Side-chain swaps in a nanobody against a Fis family transcriptional regulator

Target, a bacterial Fis family transcriptional regulator: MRKTDKKRENALRTVLTDVCEIAQREYRGFEWLTHLVNYENFPRSLKIICIFNTNADLEQADTSALSELIRENLASIEVKIKDINQHVRFDTEEMCEYENNGKWNERLQ

Starting nanobody, numbered sequentially along the chain: QVQLQESGGGLVQPGSSLRLSCAASGFTFSKSSMHWVRQAPGKGPEWVSSIDYDDGDTNYATSVKGRFSISRDNPSKTLYLQMNSLRPEDSAVYYCARGEGDLLIPLYYMDRYRGQGTQVTVSS

Folding the sequences together gives this model.
Amino acid sequence: MRKTDKKRENALRTVLTDVCEIAQREYRGFEWLTHLVNYENFPRSLKIICIFNTNADLEQADTSALSELIRENLASIEVKIKDINQHVRFDTEEMCEYENNGKWNERLQ
Amino acid sequence: QVQLQESGGGLVQPGSSLRLSCAASGFTFSKSSMHWVRQAPGKGPEWVSSIDYDDGDTNYATSVKGRFSISRDNPSKTLYLQMNSLRPEDSAVYYCARGEGDLLIPLYYMDRYRGQGTQVTVSS
Repeated sequence: MRKTDKKRENALRTVLTDVCEIAQREYRGFEWLTHLVNYENFPRSLKIICIFNTNADLEQADTSALSELIRENLASIEVKIKDINQHVRFDTEEMCEYENNGKWNERLQ
Repeated sequence: QVQLQESGGGLVQPGSSLRLSCAASGFTFSKSSMHWVRQAPGKGPEWVSSIDYDDGDTNYATSVKGRFSISRDNPSKTLYLQMNSLRPEDSAVYYCARGEGDLLIPLYYMDRYRGQGTQVTVSS
């Protein structure tokens, strides 16, 4: 990993952890999030995967507001995303259990 | 295979300090970035801190920066988390986790590379 890529990854982890802590307080059923990225194609390749417990909790969530929170936090570290909806995905532990026996490493690849 | 064993948790009052330890085996500790992750009851896992293997660079979640200090001792294959000025919201099970090479580990990899955890309870 190049020094600039490492610095960028550390900044992403910090701000996305801030988002995760806010979402856990403010969104019923929000569990965790992660990101996937290829620094040879940054920021286009950046994906943020937000995980809710149940499909019902996800259906009740204001996902547009959560996506905007993510965009704002990314902008704070100079990661400027033109269309945040191309970069944020939503999923559930319920669906991962049903389709992948709870194995996120299979589902996210 | 990879084994991680956390220790040093306990029941303490707000404002107290604790030092967590993580004994590692089954991999080349000195070539692995290491992380602390915590999980409160009924919540998903939350990343706390990391320390890089190559330059020792440290990173912290905003909620713990200035209060927590991560360190490592490569000869003893031990990772540490010094936690000062503990707050009730720091109550959680704390896990250490191995990174994969230079890559920082997304939270979903933590299930594959973490120990059993050590409970920290901060209560008045």

All structures and effects described here were predicted by computation, and none was measured.

Mutant 1. The swaps N59S/L104S/L107G left computed binding about level with the starting nanobody. In the binder's CDR2, Ser59 lay against target Asn10, as Asn59 had. In CDR3, Leu104 had rested on target Arg13, whereas Ser104 only grazed target Met1. Leu107 had brushed the target strand from Trp32 to Thr34, and Gly107 kept just a faint touch on Thr34. The pose shifted, and binder Tyr108 lost its packing on target Trp32 and Trp104. The contacts did not explain why these losses cost so little. The starting nanobody remained the current lead.

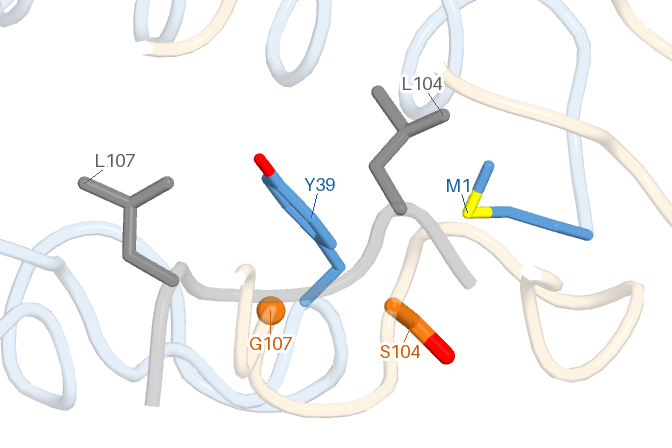
L104S and L107G near target Met1 and Tyr39, with the old binder laid onto the new pose, old side chains in gray, new ones in orange and target residues in blue. Throughout, dashed lines are the polar contacts of just the one model drawn; the description keeps to bonds found in a majority of the models.

Mutant 2. With D52N, computed binding went down. Asp52, in CDR2, had packed against Lys6 on a target helix, and the mutant could not be placed on the target with confidence. Asparagine has nearly the shape of aspartate but no charge, which suggested that attraction to the lysine mattered here. The swap was dropped.

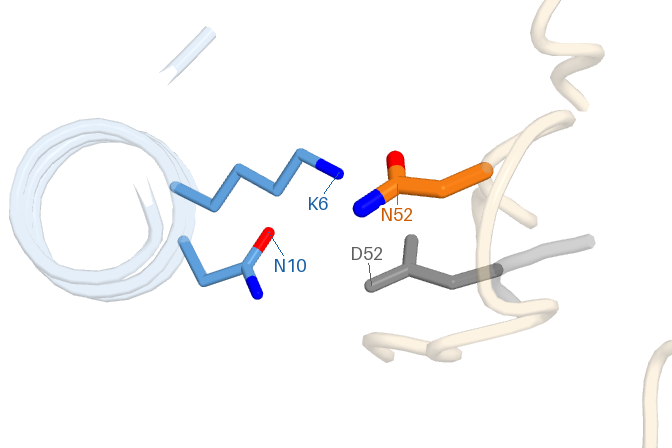
D52N with target Lys6 and Asn10.

Mutant 3. L107T made no appreciable difference to computed binding. The leucine had touched target Trp32, Leu33 and Thr34 only lightly. With no reliable pose for the mutant, it was unclear how the smaller, polar threonine was accommodated. The current lead kept Leu107.

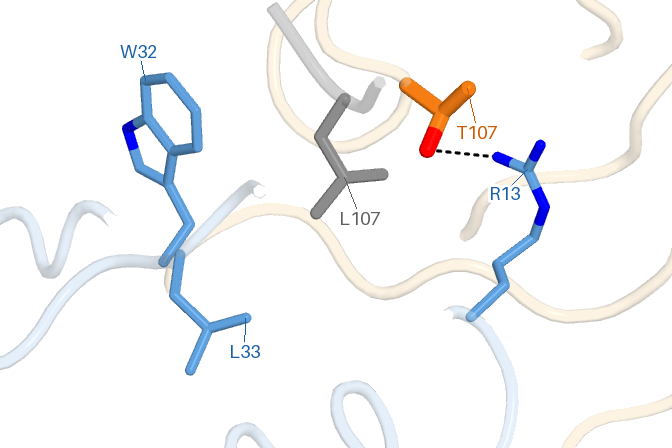
L107T with target Arg13, Trp32 and Leu33.

Mutant 4. Combining D55G/L107A/Y108V sent computed binding down. In the current lead, Asp55 of CDR2 formed a salt bridge with target Lys6, and Leu107 skimmed the target strand. Tyr108 of CDR3 lay against a broad target patch of Trp32, Thr34, Leu36, Trp104, Asn105 and Leu108. Glycine offers no charge, and valine covers much less surface than an aromatic ring. Either loss could have contributed, but the pose was uncertain and the swaps came together. None was kept.

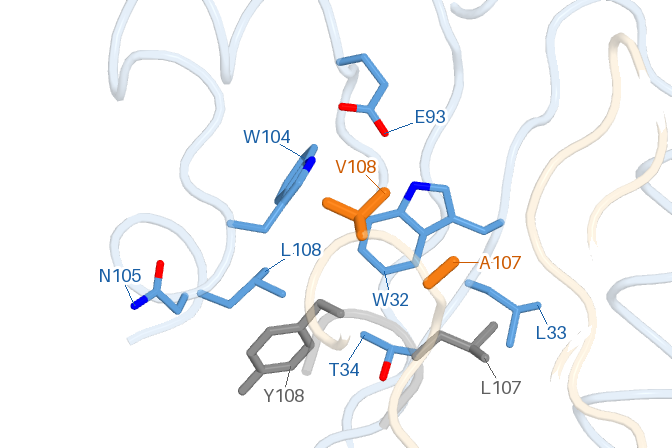
Y108V and L107A, laid onto the earlier design's pose, with target residues including Trp32, Thr34, Trp104 and Leu108.

Mutant 5. Computed binding went down with L107V. The leucine's contacts with target Trp32 to Thr34 had been slight, and no dependable pose emerged for valine. Branching near the backbone was an insufficient explanation, since the similarly shaped threonine had been tolerated. The cause remained open, and leucine stayed.

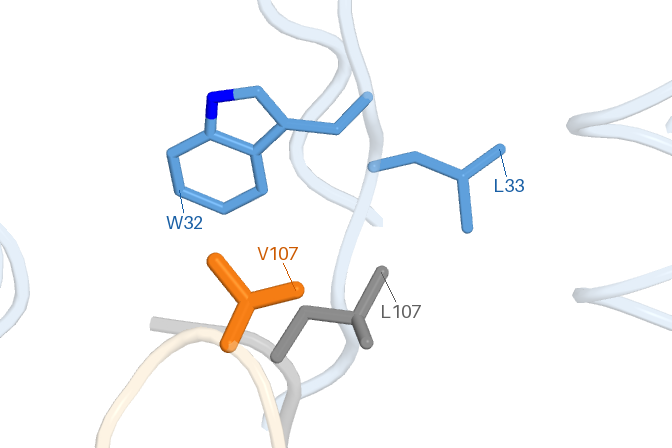
L107V with target Trp32 and Leu33.

Mutant 6. Made alone, D55G brought computed binding down. It removed the carboxylate that had paired with target Lys6, and the resulting pose was uncertain. Loss of that salt bridge was the simplest inference, although glycine may also have loosened CDR2. This swap could therefore have accounted for some of the decline in mutant 4. Asp55 was retained.

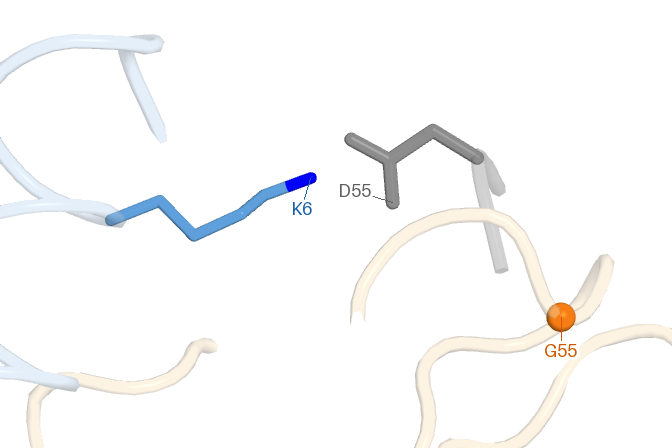
D55G, laid onto the earlier design's pose, with target Lys6.

Mutant 7. For S50D/Y108N/R112Y, computed binding went down. Ser50 in CDR2 had only just reached target Arg13, and Arg112 in CDR3 had a similarly marginal contact with target Asn105. Tyr108 had the most packing to lose, on the patch around target Trp32 and Trp104. A small, polar asparagine seemed a poor match for that surface, but this mutant had no trustworthy pose and did not isolate the swap. It was set aside.

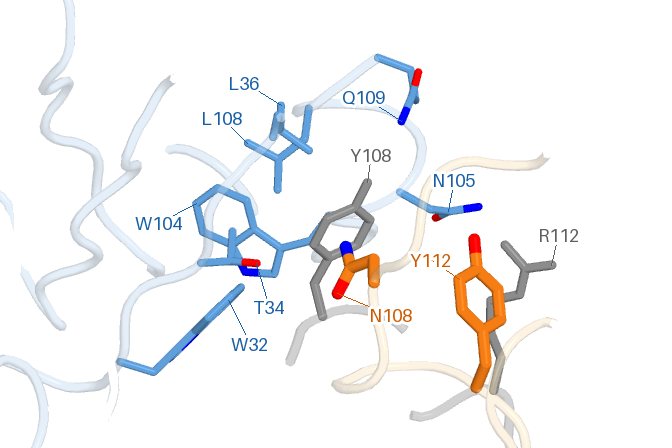
Y108N and R112Y, laid onto the earlier design's pose, with target residues including Trp32, Trp104, Asn105 and Leu108.

Mutant 8. H35E/L104E/P106H moved computed binding down. His35 in CDR1 had grazed target Arg13, Leu104 had packed against that arginine, and Pro106 in CDR3 had brushed target Thr34. Glutamates near an arginine might form salt bridges, but they are costly to bury unless well aligned. The mutant could not be positioned reliably, so that cost could not be told apart from the effect of replacing proline. The current lead was unchanged.

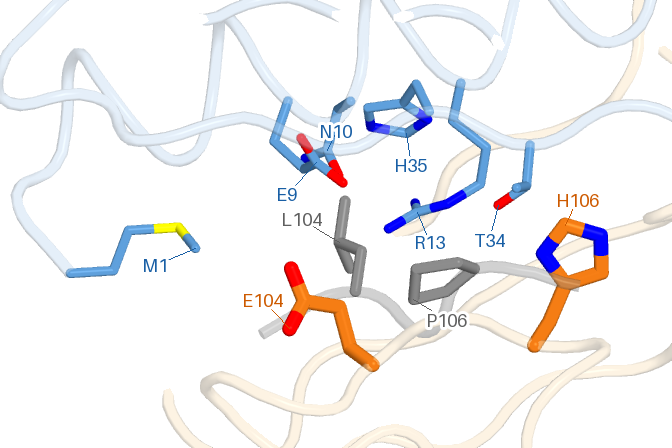
L104E and P106H, laid onto the earlier design's pose, with target residues including Glu9, Arg13, Thr34 and His35.

Mutant 9. When D55R/P106L/R112S was introduced, computed binding went down. Arg55 put a positive charge where aspartate had paired with target Lys6, plausibly turning attraction into repulsion. Pro106 and Arg112 had made only glancing contacts, with target Thr34 and Asn105 respectively. No clear pose was available to help apportion the effect, and the swaps were discarded.

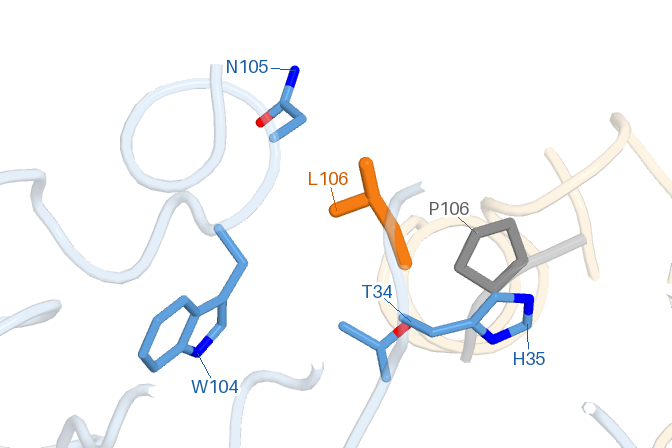
P106L, laid onto the earlier design's pose, with target Thr34, His35, Trp104 and Asn105.

Mutant 10. The single swap P106S took computed binding down. Proline had hardly touched target Thr34, so lost packing was an unlikely explanation. Its ring restricts the backbone and may have held CDR3 in a shape that presented nearby Tyr108 to the target, although the mutant's pose was too uncertain to check this. Pro106 stayed.

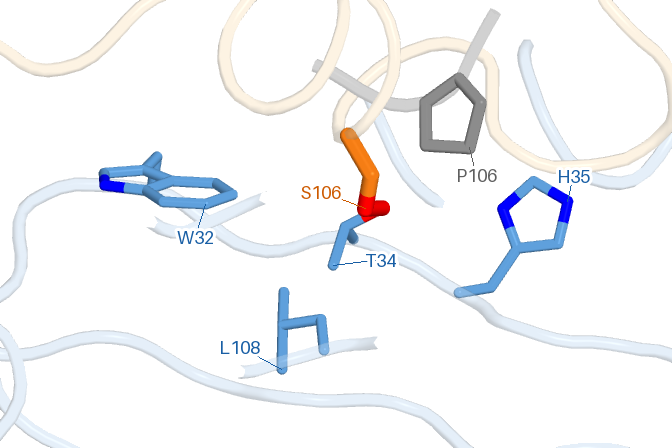
P106S with target Trp32, Thr34, His35 and Leu108.

Mutant 11. With S30D/T58I/G99T, computed binding went up sharply. These positions lay in CDR1, CDR2 and CDR3 respectively, and none held a steady target contact before or after. Elsewhere, binder framework Lys43 gained packing on target Gln24, which seemed too little to explain so large a rise. An indirect effect on loop shape or stiffness was possible, but no individual swap could be credited. This mutant became the current lead.

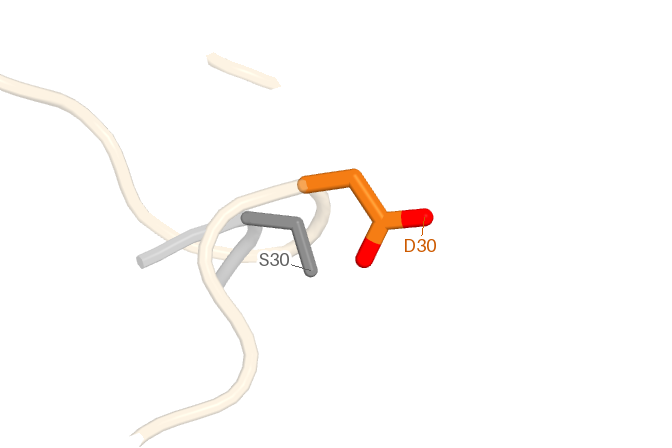
S30D, with no target residue close enough to be drawn.

Mutant 12. Adding L104I to the current lead sent computed binding up. In that background, Leu104 packed on target Glu9. Ile104 kept this contact and also reached target Met1 and Tyr39. The two side chains have the same size and similar hydrophobicity, so the gain probably came from shape, with isoleucine's branching better suited to the methionine and the aromatic ring. The swap was carried forward.

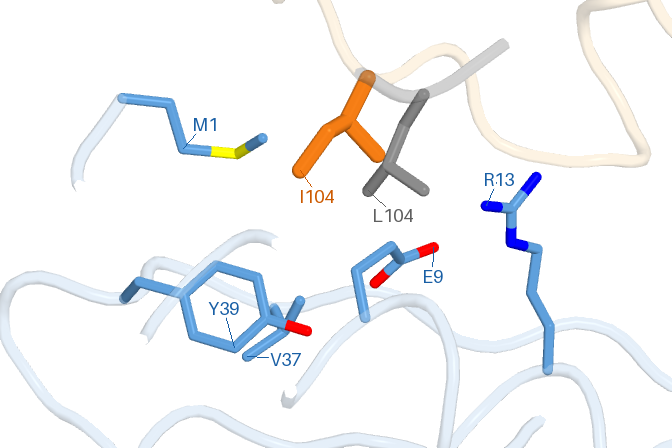
L104I with target Met1, Glu9, Arg13, Val37 and Tyr39.

Mutant 13. Y108E drove computed binding far down. Glutamate still lay against target Trp32 and Trp104 but lost the tyrosine's contacts with target Thr34, Leu36, Asn105 and Leu108. Hydrogen bonds from binder Lys43 to the target Phe30 backbone and from binder Ser50 to target Arg13 also disappeared. New contacts from binder Trp47, Asp102 and Pro106, to target Thr17, Met1 and Thr34 respectively, did not compensate. The largely nonpolar patch appeared to favor a broad ring over a charged group, and Tyr108 was kept.

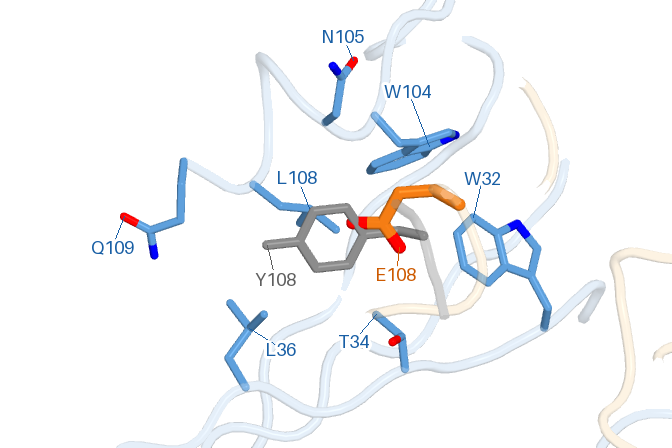
Y108E with target residues including Trp32, Thr34, Leu36, Trp104 and Leu108.

Mutant 14. With Y108N alone, computed binding went down steeply. Tyrosine had spanned the target strand around Trp32 and the helix around Trp104, whereas the asparagine mutant had no convincing pose. Because a neutral replacement was also costly, charge was probably not the whole problem in mutant 13. Both results pointed to loss of aromatic packing, and the current lead stood.

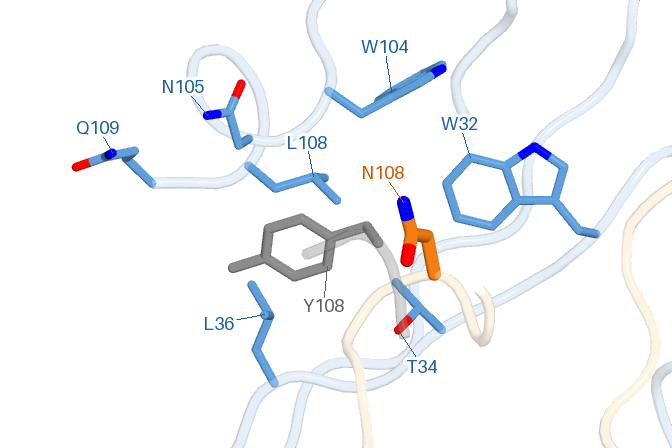
Y108N with target residues including Trp32, Leu36, Trp104 and Asn105.

Mutant 15. Computed binding went far down with L107S. Leucine's light touch on target Trp32 to Thr34 gave way to no persistent contact. In the binder framework, Arg38 lost its salt bridge with target Glu21, and Lys43 lost its hold on target Gln24 and the Phe30 backbone, although Trp47 gained packing on target Thr17. These distant changes suggested that the swap altered how the nanobody sat. It was not adopted. Glycine, in combination, and threonine had been tolerated in the starting background while valine had not, so no simple rule of size or polarity fitted this position.

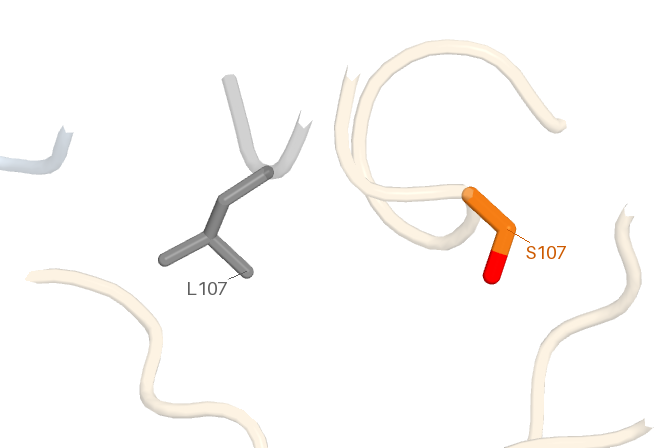
L107S, with the old binder laid onto the new pose and no target residue near enough to be drawn.

Mutant 16. M34E moved computed binding up. Neither methionine nor glutamate at this CDR1 position made a lasting contact with the target, but binder Lys43 gained packing on target Glu31. The effect was presumably indirect, and the contacts did not reveal how it arose. This mutant became the current lead.

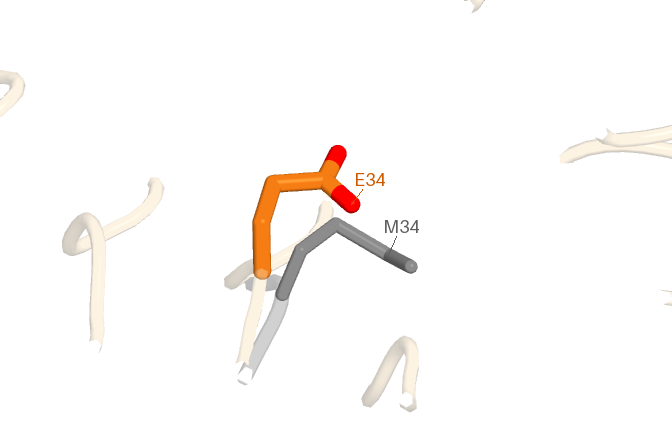
M34E, with no target residue near enough to be shown.

Mutant 17. On its own, P106L sent computed binding far down. Proline had brushed target Thr34 and His35, and leucine made no steady contact. So small a change in contacts did not account for the drop. Both a polar serine and a nonpolar leucine had now been unfavorable here, consistent with a role for proline in shaping CDR3. The swap was rejected.

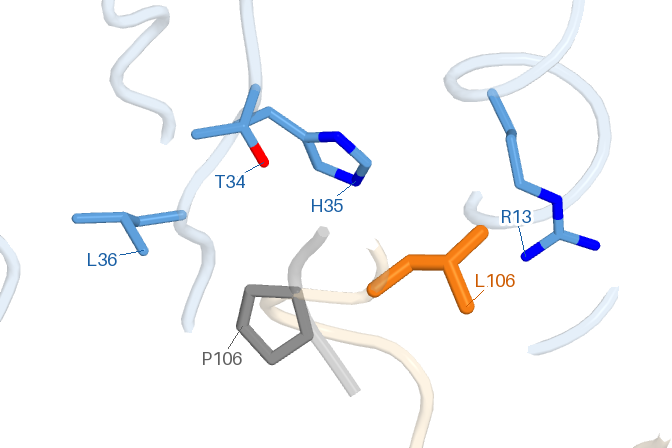
P106L with target Arg13, Thr34, His35 and Leu36.

The best design overall was mutant 16, which carried S30D/M34E/T58I/G99T/L104I. Its computed binding was far above that of the starting nanobody, and its interface was predicted with confidence.

Final nanobody: QVQLQESGGGLVQPGSSLRLSCAASGFTFDKSSEHWVRQAPGKGPEWVSSIDYDDGDINYATSVKGRFSISRDNPSKTLYLQMNSLRPEDSAVYYCARTEGDLIIPLYYMDRYRGQGTQVTVSS

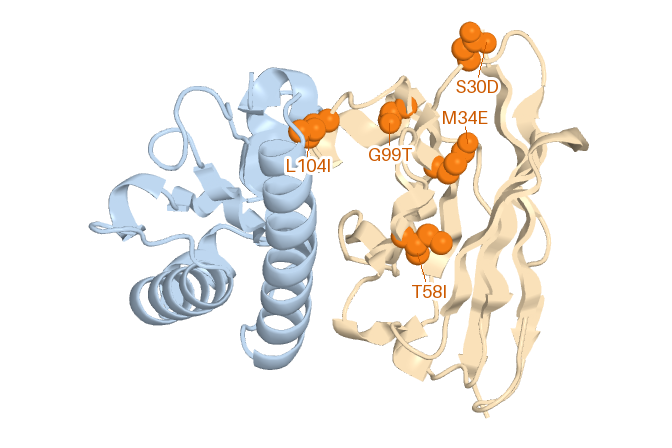
The whole final complex, with the target in pale blue, the binder in pale orange and side chains that differ from the start as orange spheres.

Against this target, the predictions favored an aromatic side chain at binder position 108, where tyrosine covered target Trp32, Thr34, Leu36, Trp104, Asn105 and Leu108. At position 104 they preferred isoleucine to leucine, facing target Met1, Glu9 and Tyr39. Between these, they favored keeping Pro106 and Leu107, whose backbone formed a hydrogen bond with target Thr34 in the final model. They also favored an acidic CDR2, with Asp52, Asp54 and Asp55 forming salt bridges to target Lys6, although Asp54 was never varied. Away from direct contact, Glu34 and the combination of Asp30, Ile58 and Thr99 raised computed binding.

The binder framework supplied much of the remaining modelled interface, though no swap tested it. Arg38 and Ser63 engaged target Glu21, Thr62 bonded to target Asp18, and Lys43 met target Gln24, Phe30 and Glu31. Pro45 lay on target Trp32, and Trp47 on target Arg13 and Thr14.

The changes to avoid in the binder, according to the predictions, were removing the negative charge at position 52 or 55, replacing Pro106, placing valine or serine at position 107, and trading the ring of Tyr108 for a smaller polar or acidic side chain.